The starting design was a helical minibinder of 87 residues, set against an RNA-binding protein from Desulfobulbaceae bacterium A2 (the sequence here may be a single domain of it). Nothing was measured: every structure and effect below came from a structure prediction model.

Target sequence: MCQIRVVLEEDGKQTTVMEQVTGLEVARDGVRLSTFFEAPLILPAVRISRIDFLAGTVVLTGEHADATTS

Starting design: SPSSEASLRIWQELIEMFRRRAPDEELGRNIVEQMEELRDEAAGVPPELLERLRRMLEAKDDEDVMLRAALQLMQALREARERRRRQ

Modelled complex:
């Protein structure tokens, strides 16, 4: 059974965001993830950076429009 | 086999489509490089499934559709690999 897992990667570290994802939608500034039983989770300010086909993993990264540290 | 040859031909077409339609160069490179390395696994994917994915991509040139196709490829490859491991 293949399950799709979505992780967020920051500075080479991956944090699992959601497992058993059934739907993924790309919006202007983020992604929308869904499972069978839950309302979609909206993740702002991320984009898809990589897909690992055999692992079944979608890797997200932060979208930094301005390199501002405040 | 004729089924494997059909799958590999469609696989090559899908590689080209992902290369041209990826939303950015890094993601496109990531997808294409993996698909090139997974050609043996792709031979075990039913060509009808790959053809449906190709049709989906042809129907709409949208990032959402491209990513949905990539996710379905993930599932198909993992299923094909699991089927071979049981044999």
């Amino acid at each position: 059974m293949c399950q799709i897992r979505v992780v967020l990667e920051e500075d080479g570290k991956q944090t699992t965001v959601m497992e058993q994802v059934t739907g993924l939608e790309v919006a202007r500034d983020g992604v929308r993830l869904s499972t069978f039983f839950e309302a979609p989770l909206i993740l702002p300010a991320v984009r898809i950076s990589r897909i690992d086909f055999l692992a079944g993993t979608v890797v997200l990264t932060g979208e930094h429009a301005d390199a501002t540290t405040s | 086999s004729p089924s494997s040859e059909a799958s590999l031909r469609i696989w090559q077409e899908l590689i080209e489509m992902f290369r041209r339609r990826a939303p950015d160069e890094e993601l496109g490179r990531n997808i294409v490089e993996q698909m090139e390395e997974l050609r043996d696994e792709a031979a075990g994917v039913p060509p009808e499934l790959l053809e449906r994915l190709r049709r989906m991509l042809e129907a709409k040139d949208d990032e959402d559709v491209m990513l949905r196709a990539a996710l379905q490829l993930m599932q198909a490859l993992r299923e094909a690999r699991e089927r071979r491991r049981r044999q």

The binder lay on the target with its second and fourth helices. From helix 2, L27 rested on the target's I48 and R50, while N30 hydrogen-bonded to the backbone of target I51. Binder residues I31, M35, L38, L73, M74 and L77 gathered around F53, in a target loop. Helix 4 also ran past target residues L24 to V26 and reached C2 and I4.

## Variant 1: M74E

Binder M74, in helix 4, lay among the target's I4, I51, F53 and G56. With glutamate in its place, predicted binding was reduced, and the change was dropped.

E74 still met target F53 and G56 but lost I4 and I51, and binder L73 came away from F53. The likely cost was placing a carboxylate, which prefers water, in a hydrophobic patch with no positive partner.

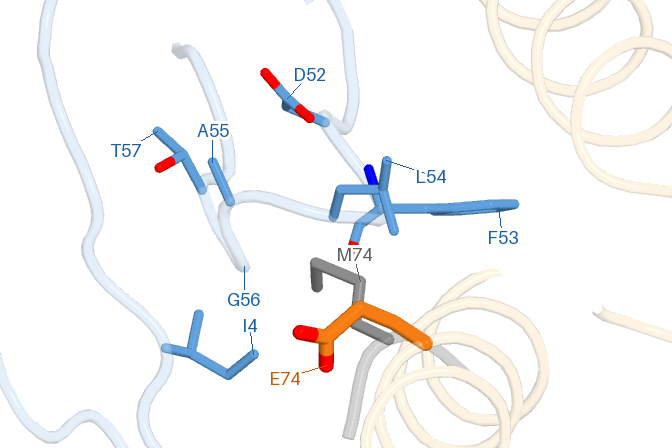
M74E beside target I4, F53 and G56, with the old side chain in gray, the new one in orange and target residues in blue. The close-ups each come from a single predicted structure, whose polar contacts are dashed; some don't hold up in repeat predictions, and the text doesn't count them.

## Variant 2: Q34N

In helix 2, Q34 leaned on target F53 and hydrogen-bonded to the backbone at I51 and F53. Shortening it to asparagine improved predicted binding, making this the best design so far.

N34 kept both interactions with target F53, gave up the bond to I51 and now touched D52. The shorter amide has fewer rotatable bonds, so it may have been easier to hold in place against the loop.

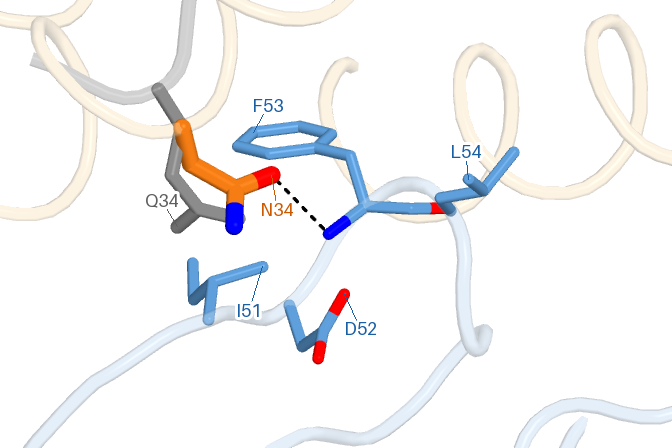
Q34N with target residues I51 to L54.

## Variant 3: M35L+E63L

Two leucines went in together, replacing binder M35, which touched target F53, and binder E63, which touched target V26. Computed binding went up, and both changes were carried forward with Q34N.

Each leucine kept its predecessor's partner. Leucine is less flexible than methionine and a more natural neighbor for valine than glutamate is, so either could have helped. Neither was tried alone.

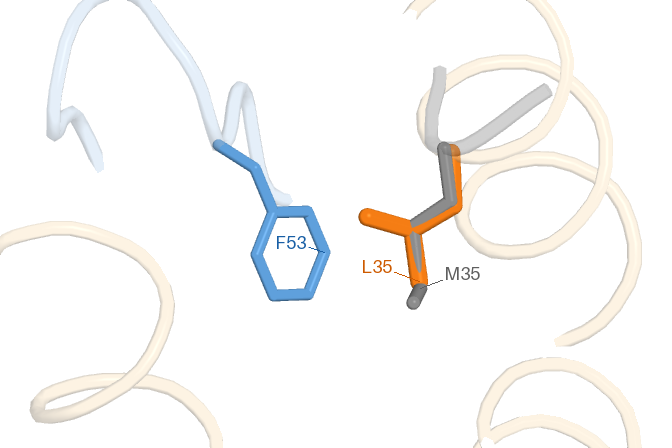
M35L next to target F53.

## Variant 4: E79A

In the best design so far, E79 of helix 4 only grazed the target's M1. Trimming it to alanine reduced predicted binding, so glutamate stayed.

A79 had no lasting contact, and binder L71 and L77 lost touch with target G23 and F53, respectively. The helix may have shifted, but the faint original contact does not explain why.

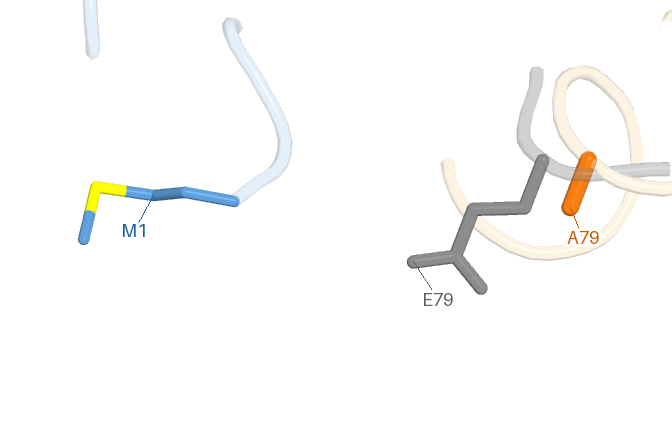
E79A near target M1.

## Variant 5: D64R

Early in helix 4, D64 sat against target E25 and hydrogen-bonded to the backbone of V26. When it became arginine, computed binding went down sharply, and the variant was set aside.

A positive charge near target E25 might look attractive, yet R64 found no stable partner. Other contacts went too, including that of binder M74 with target I51. Arginine was probably too long, and chemically unsuited, to take over the backbone bond.

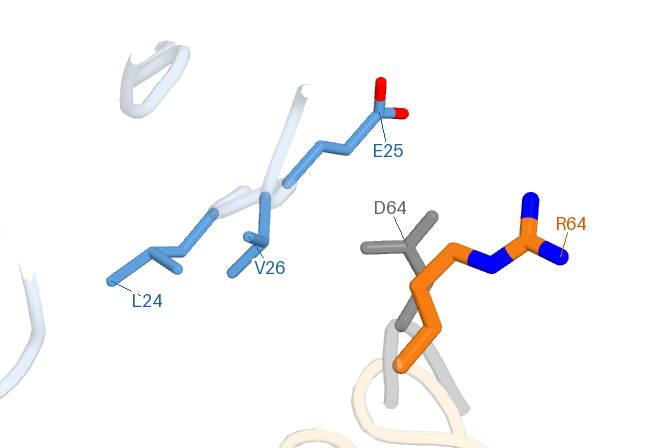
D64R with target L24, E25 and V26.

## Variant 6: L27M

Binder L27, resting on the target's I48 and R50, was exchanged for methionine. Predicted binding was reduced, and leucine remained.

M27 held on to target I48 but traded R50 for I51. Both side chains are hydrophobic, which suggests that shape mattered, with branched leucine fitting this strand better.

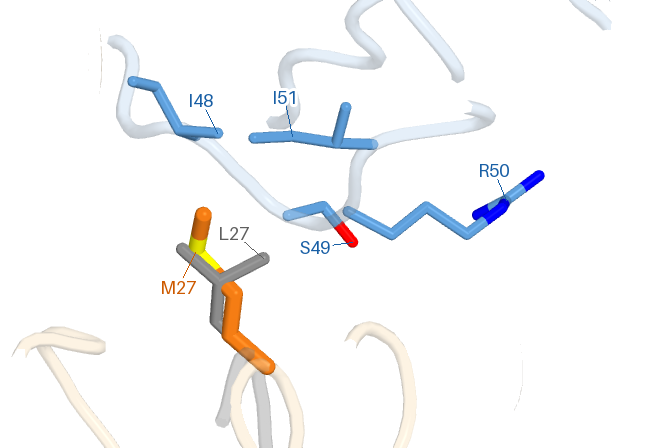
L27M against target residues I48 to I51.

## Variant 7: Q75F

Q75 in helix 4 touched target I4 and made a hydrogen bond to the backbone of M1. Phenylalanine here sent computed binding down and was not kept.

The ring still met target I4, and binder R78 gained contacts with target C2 and L54, but the hydrogen bond was gone. The added packing apparently did not repay the loss of that polar link.

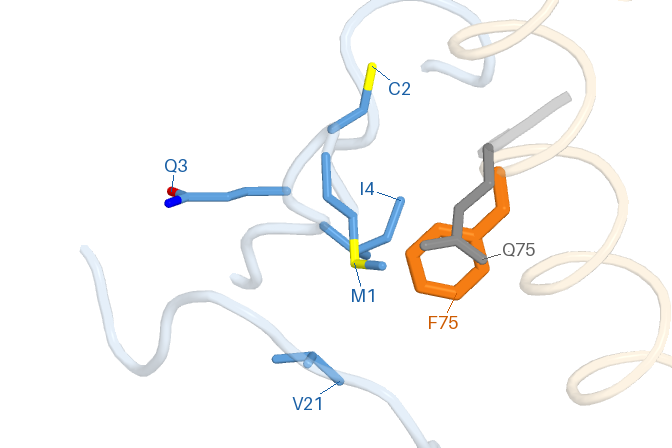
Q75F with target residues M1 to I4 and V21.

## Variant 8: D24N+E26L

This variant neutralized two acidic binder residues: D24, in a loop, which brushed target R47 and I48, and E26, in helix 2, which brushed R47. Predicted binding was greatly reduced, and both acids were retained.

Neither new residue held a target contact, and helix 4 rearranged its packing, with binder L67 moving from target L24 to V26. Opposite charges attract without close contact, so the pair may have been drawn to target R47. The share due to each change is unknown.

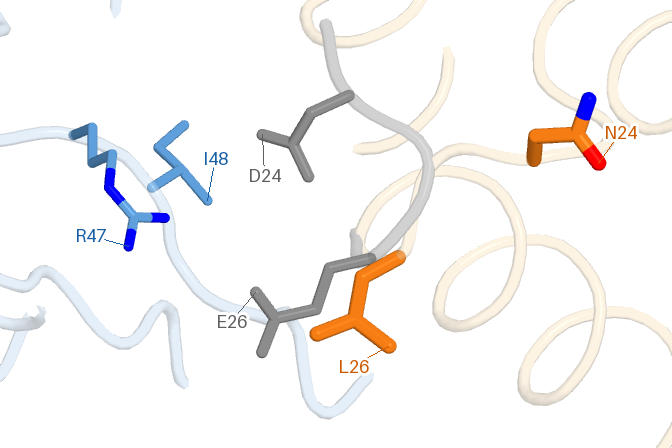
D24N+E26L near target R47 and I48.

## Variant 9: L27Y

Tyrosine was next to replace binder L27, the neighbor of target I48 and R50. Computed binding fell far below that of the best design so far, which stood.

The variant could not be placed reliably on the target, so it offered no contacts to interpret. Taken with L27M, it suggests a site suited to leucine, with little room for a large, polar-tipped ring.

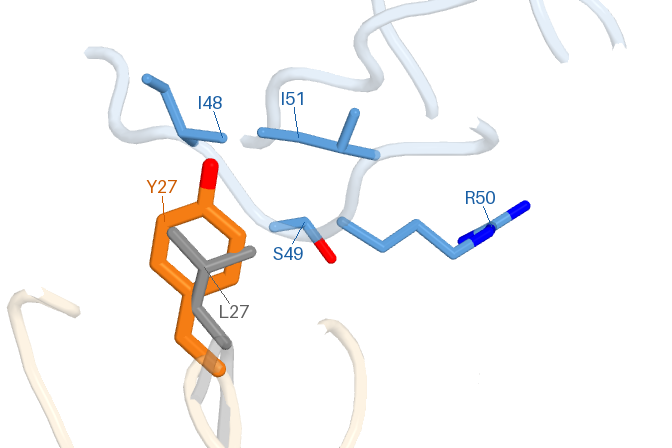
L27Y laid onto the earlier design's pose, with target residues I48 to I51.

## Variant 10: D64N

Binder D64, lying against target E25 and bonded to the V26 backbone, was changed to its amide counterpart. Predicted binding improved, and D64N joined Q34N, M35L and E63L in the best design so far.

N64 made the same contacts as aspartate. It plausibly relieved repulsion from target E25 while preserving the short reach and backbone bond that arginine had lost.

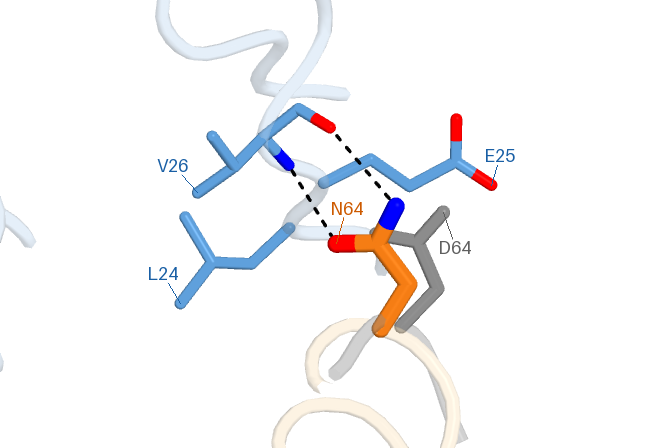
D64N alongside target L24, E25 and V26.

## Variant 11: R81G

Late in helix 4, R81 lay on target L54. Removing its side chain left predicted binding essentially unchanged, and glycine was not adopted.

G81 made no persistent contact, and binder R78 lost its hydrogen bond to the backbone of target L54. These peripheral interactions seem to have contributed little.

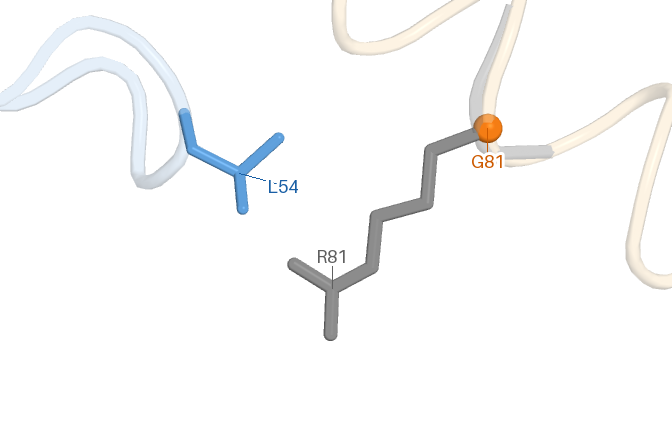
R81G beside target L54.

## Variant 12: L38F

L38 of helix 2, which touched target F53 and L54, was enlarged to phenylalanine. The result was a large drop in computed binding, so leucine stayed.

F38 reached the same two residues, and binder I31 gained target I51. However, binder L73 and L77 lost target F53, and binder M74 lost target I51. The ring probably crowded the pocket around F53 and displaced helix 4.

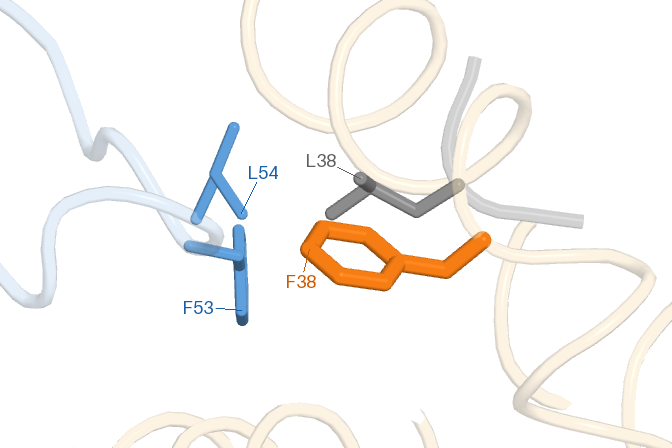
L38F with target F53 and L54.

## Variant 13: L35T+L67D

Two binder leucines became polar: L35, which met target F53, and L67, which lay on target L24 and I48. Predicted binding was much reduced, and neither change was kept.

No trustworthy arrangement of the complex emerged. Burying aspartate between two hydrophobic residues is a likely cause, although threonine, smaller than leucine and less favorable in a helix, may also have contributed.

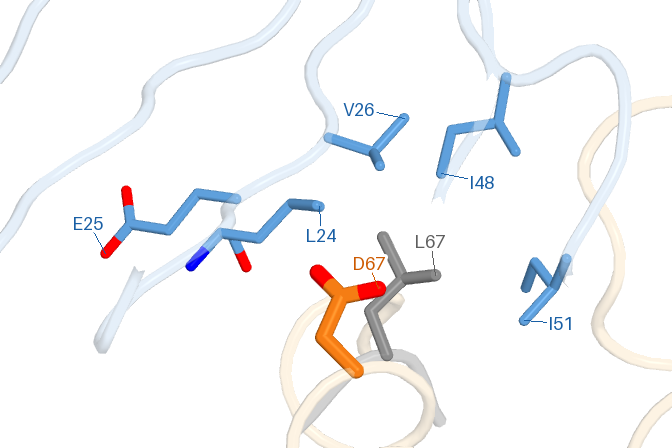
L67D with target L24, V26, I48 and I51.

## Variant 14: L71F+M74S

One helix 4 side chain grew while another shrank. L71 had touched target I4 and G23, and M74 had touched target I4, I51, F53 and G56. Computed binding stayed about level, and the pair was not carried forward.

F71 spread over target I4 and V21 to L24, while S74 touched only target F53 and hydrogen-bonded to its backbone. Binder L67 and L77 lost target L24 and F53, respectively. Gains may have offset losses, but the two changes cannot be judged separately.

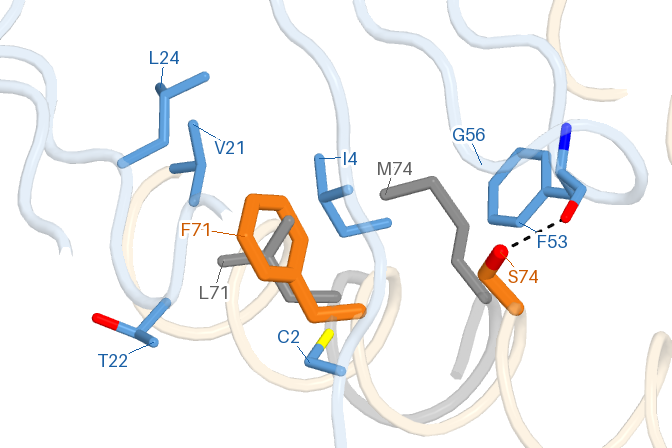
L71F+M74S among target I4, V21, T22, L24, F53 and G56.

## Variant 15: E26K+N64M

Lysine replaced binder E26, which skimmed target R47, and methionine replaced binder N64, which touched target E25 and bonded to the V26 backbone. Computed binding went down steeply, and the variant was discarded.

K26 had no regular partner. M64 lay on target E25 and V26 without the hydrogen bond, and binder M74 and L77 lost target I51 and F53, respectively. The missing bond echoes D64R, and the missing acid near target R47 echoes D24N+E26L, so either or both could be responsible.

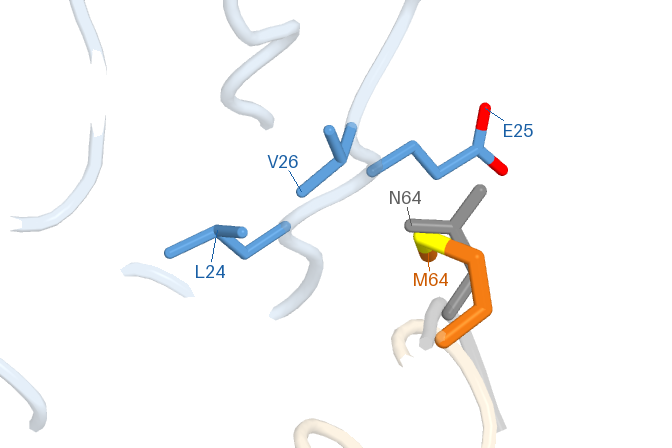
N64M with target L24, E25 and V26.

## Variant 16: E41T+R81S

Binder E41, in helix 2, made glancing contact with target L54, and binder R81 rested on the same residue. With threonine and serine in their places, predicted binding was about the same, and the best design so far stood.

Neither shorter side chain kept hold of the target. As with R81G, this rim of the interface appeared tolerant.

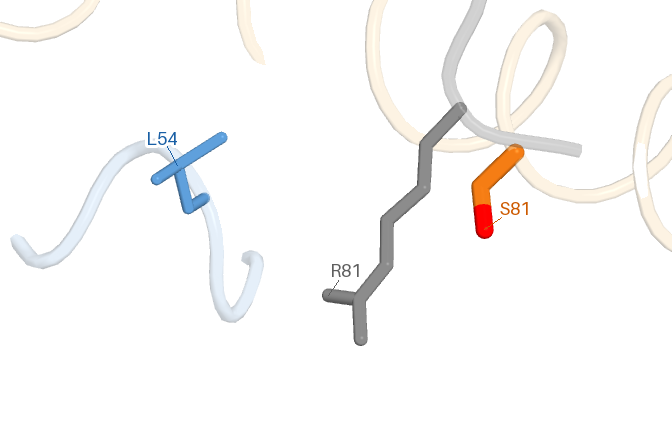
R81S near target L54.

## The final design

The best design overall was variant 10, carrying Q34N+M35L+E63L+D64N. Its predicted binding was greatly improved over the start, and its interface was modelled with confidence.

Final design: SPSSEASLRIWQELIEMFRRRAPDEELGRNIVENLEELRDEAAGVPPELLERLRRMLEAKDDLNVMLRAALQLMQALREARERRRRQ

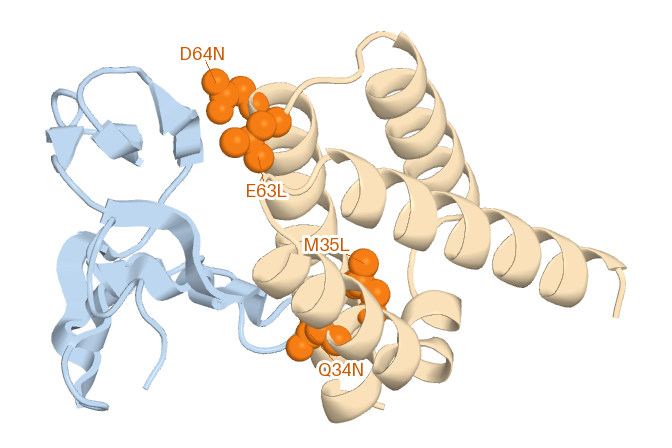
The whole final complex, with the target in pale blue, the binder in pale orange and side chains that differ from the start as orange spheres.

## What this target wants

The predictions favor a close-fitting hydrophobic pocket for target F53, built here from binder I31, L35, L38, A70, L73, M74 and L77. Beside it, leucines at binder positions 27, 63, 67 and 71 cover the target's I48, V26, L24 and I4. Leucine was preferred to the alternatives tried at 27 and 38, whereas 71 and 74 tolerated a paired exchange of bulk.

Around that core, they favor short, neutral amides that hydrogen-bond to the target's backbone: binder N34 to target F53 and binder N64 to target V26. Binder N30 made a similar bond to target I51 but was never varied. The predictions also support keeping binder Q75, E79 and the acidic pair D24 and E26, while positions 41 and 81 appear freer.

They argue against acids in the hydrophobic core, aromatic rings at binder positions 27, 38 and 75, and long side chains at 64 that give up the backbone hydrogen bond.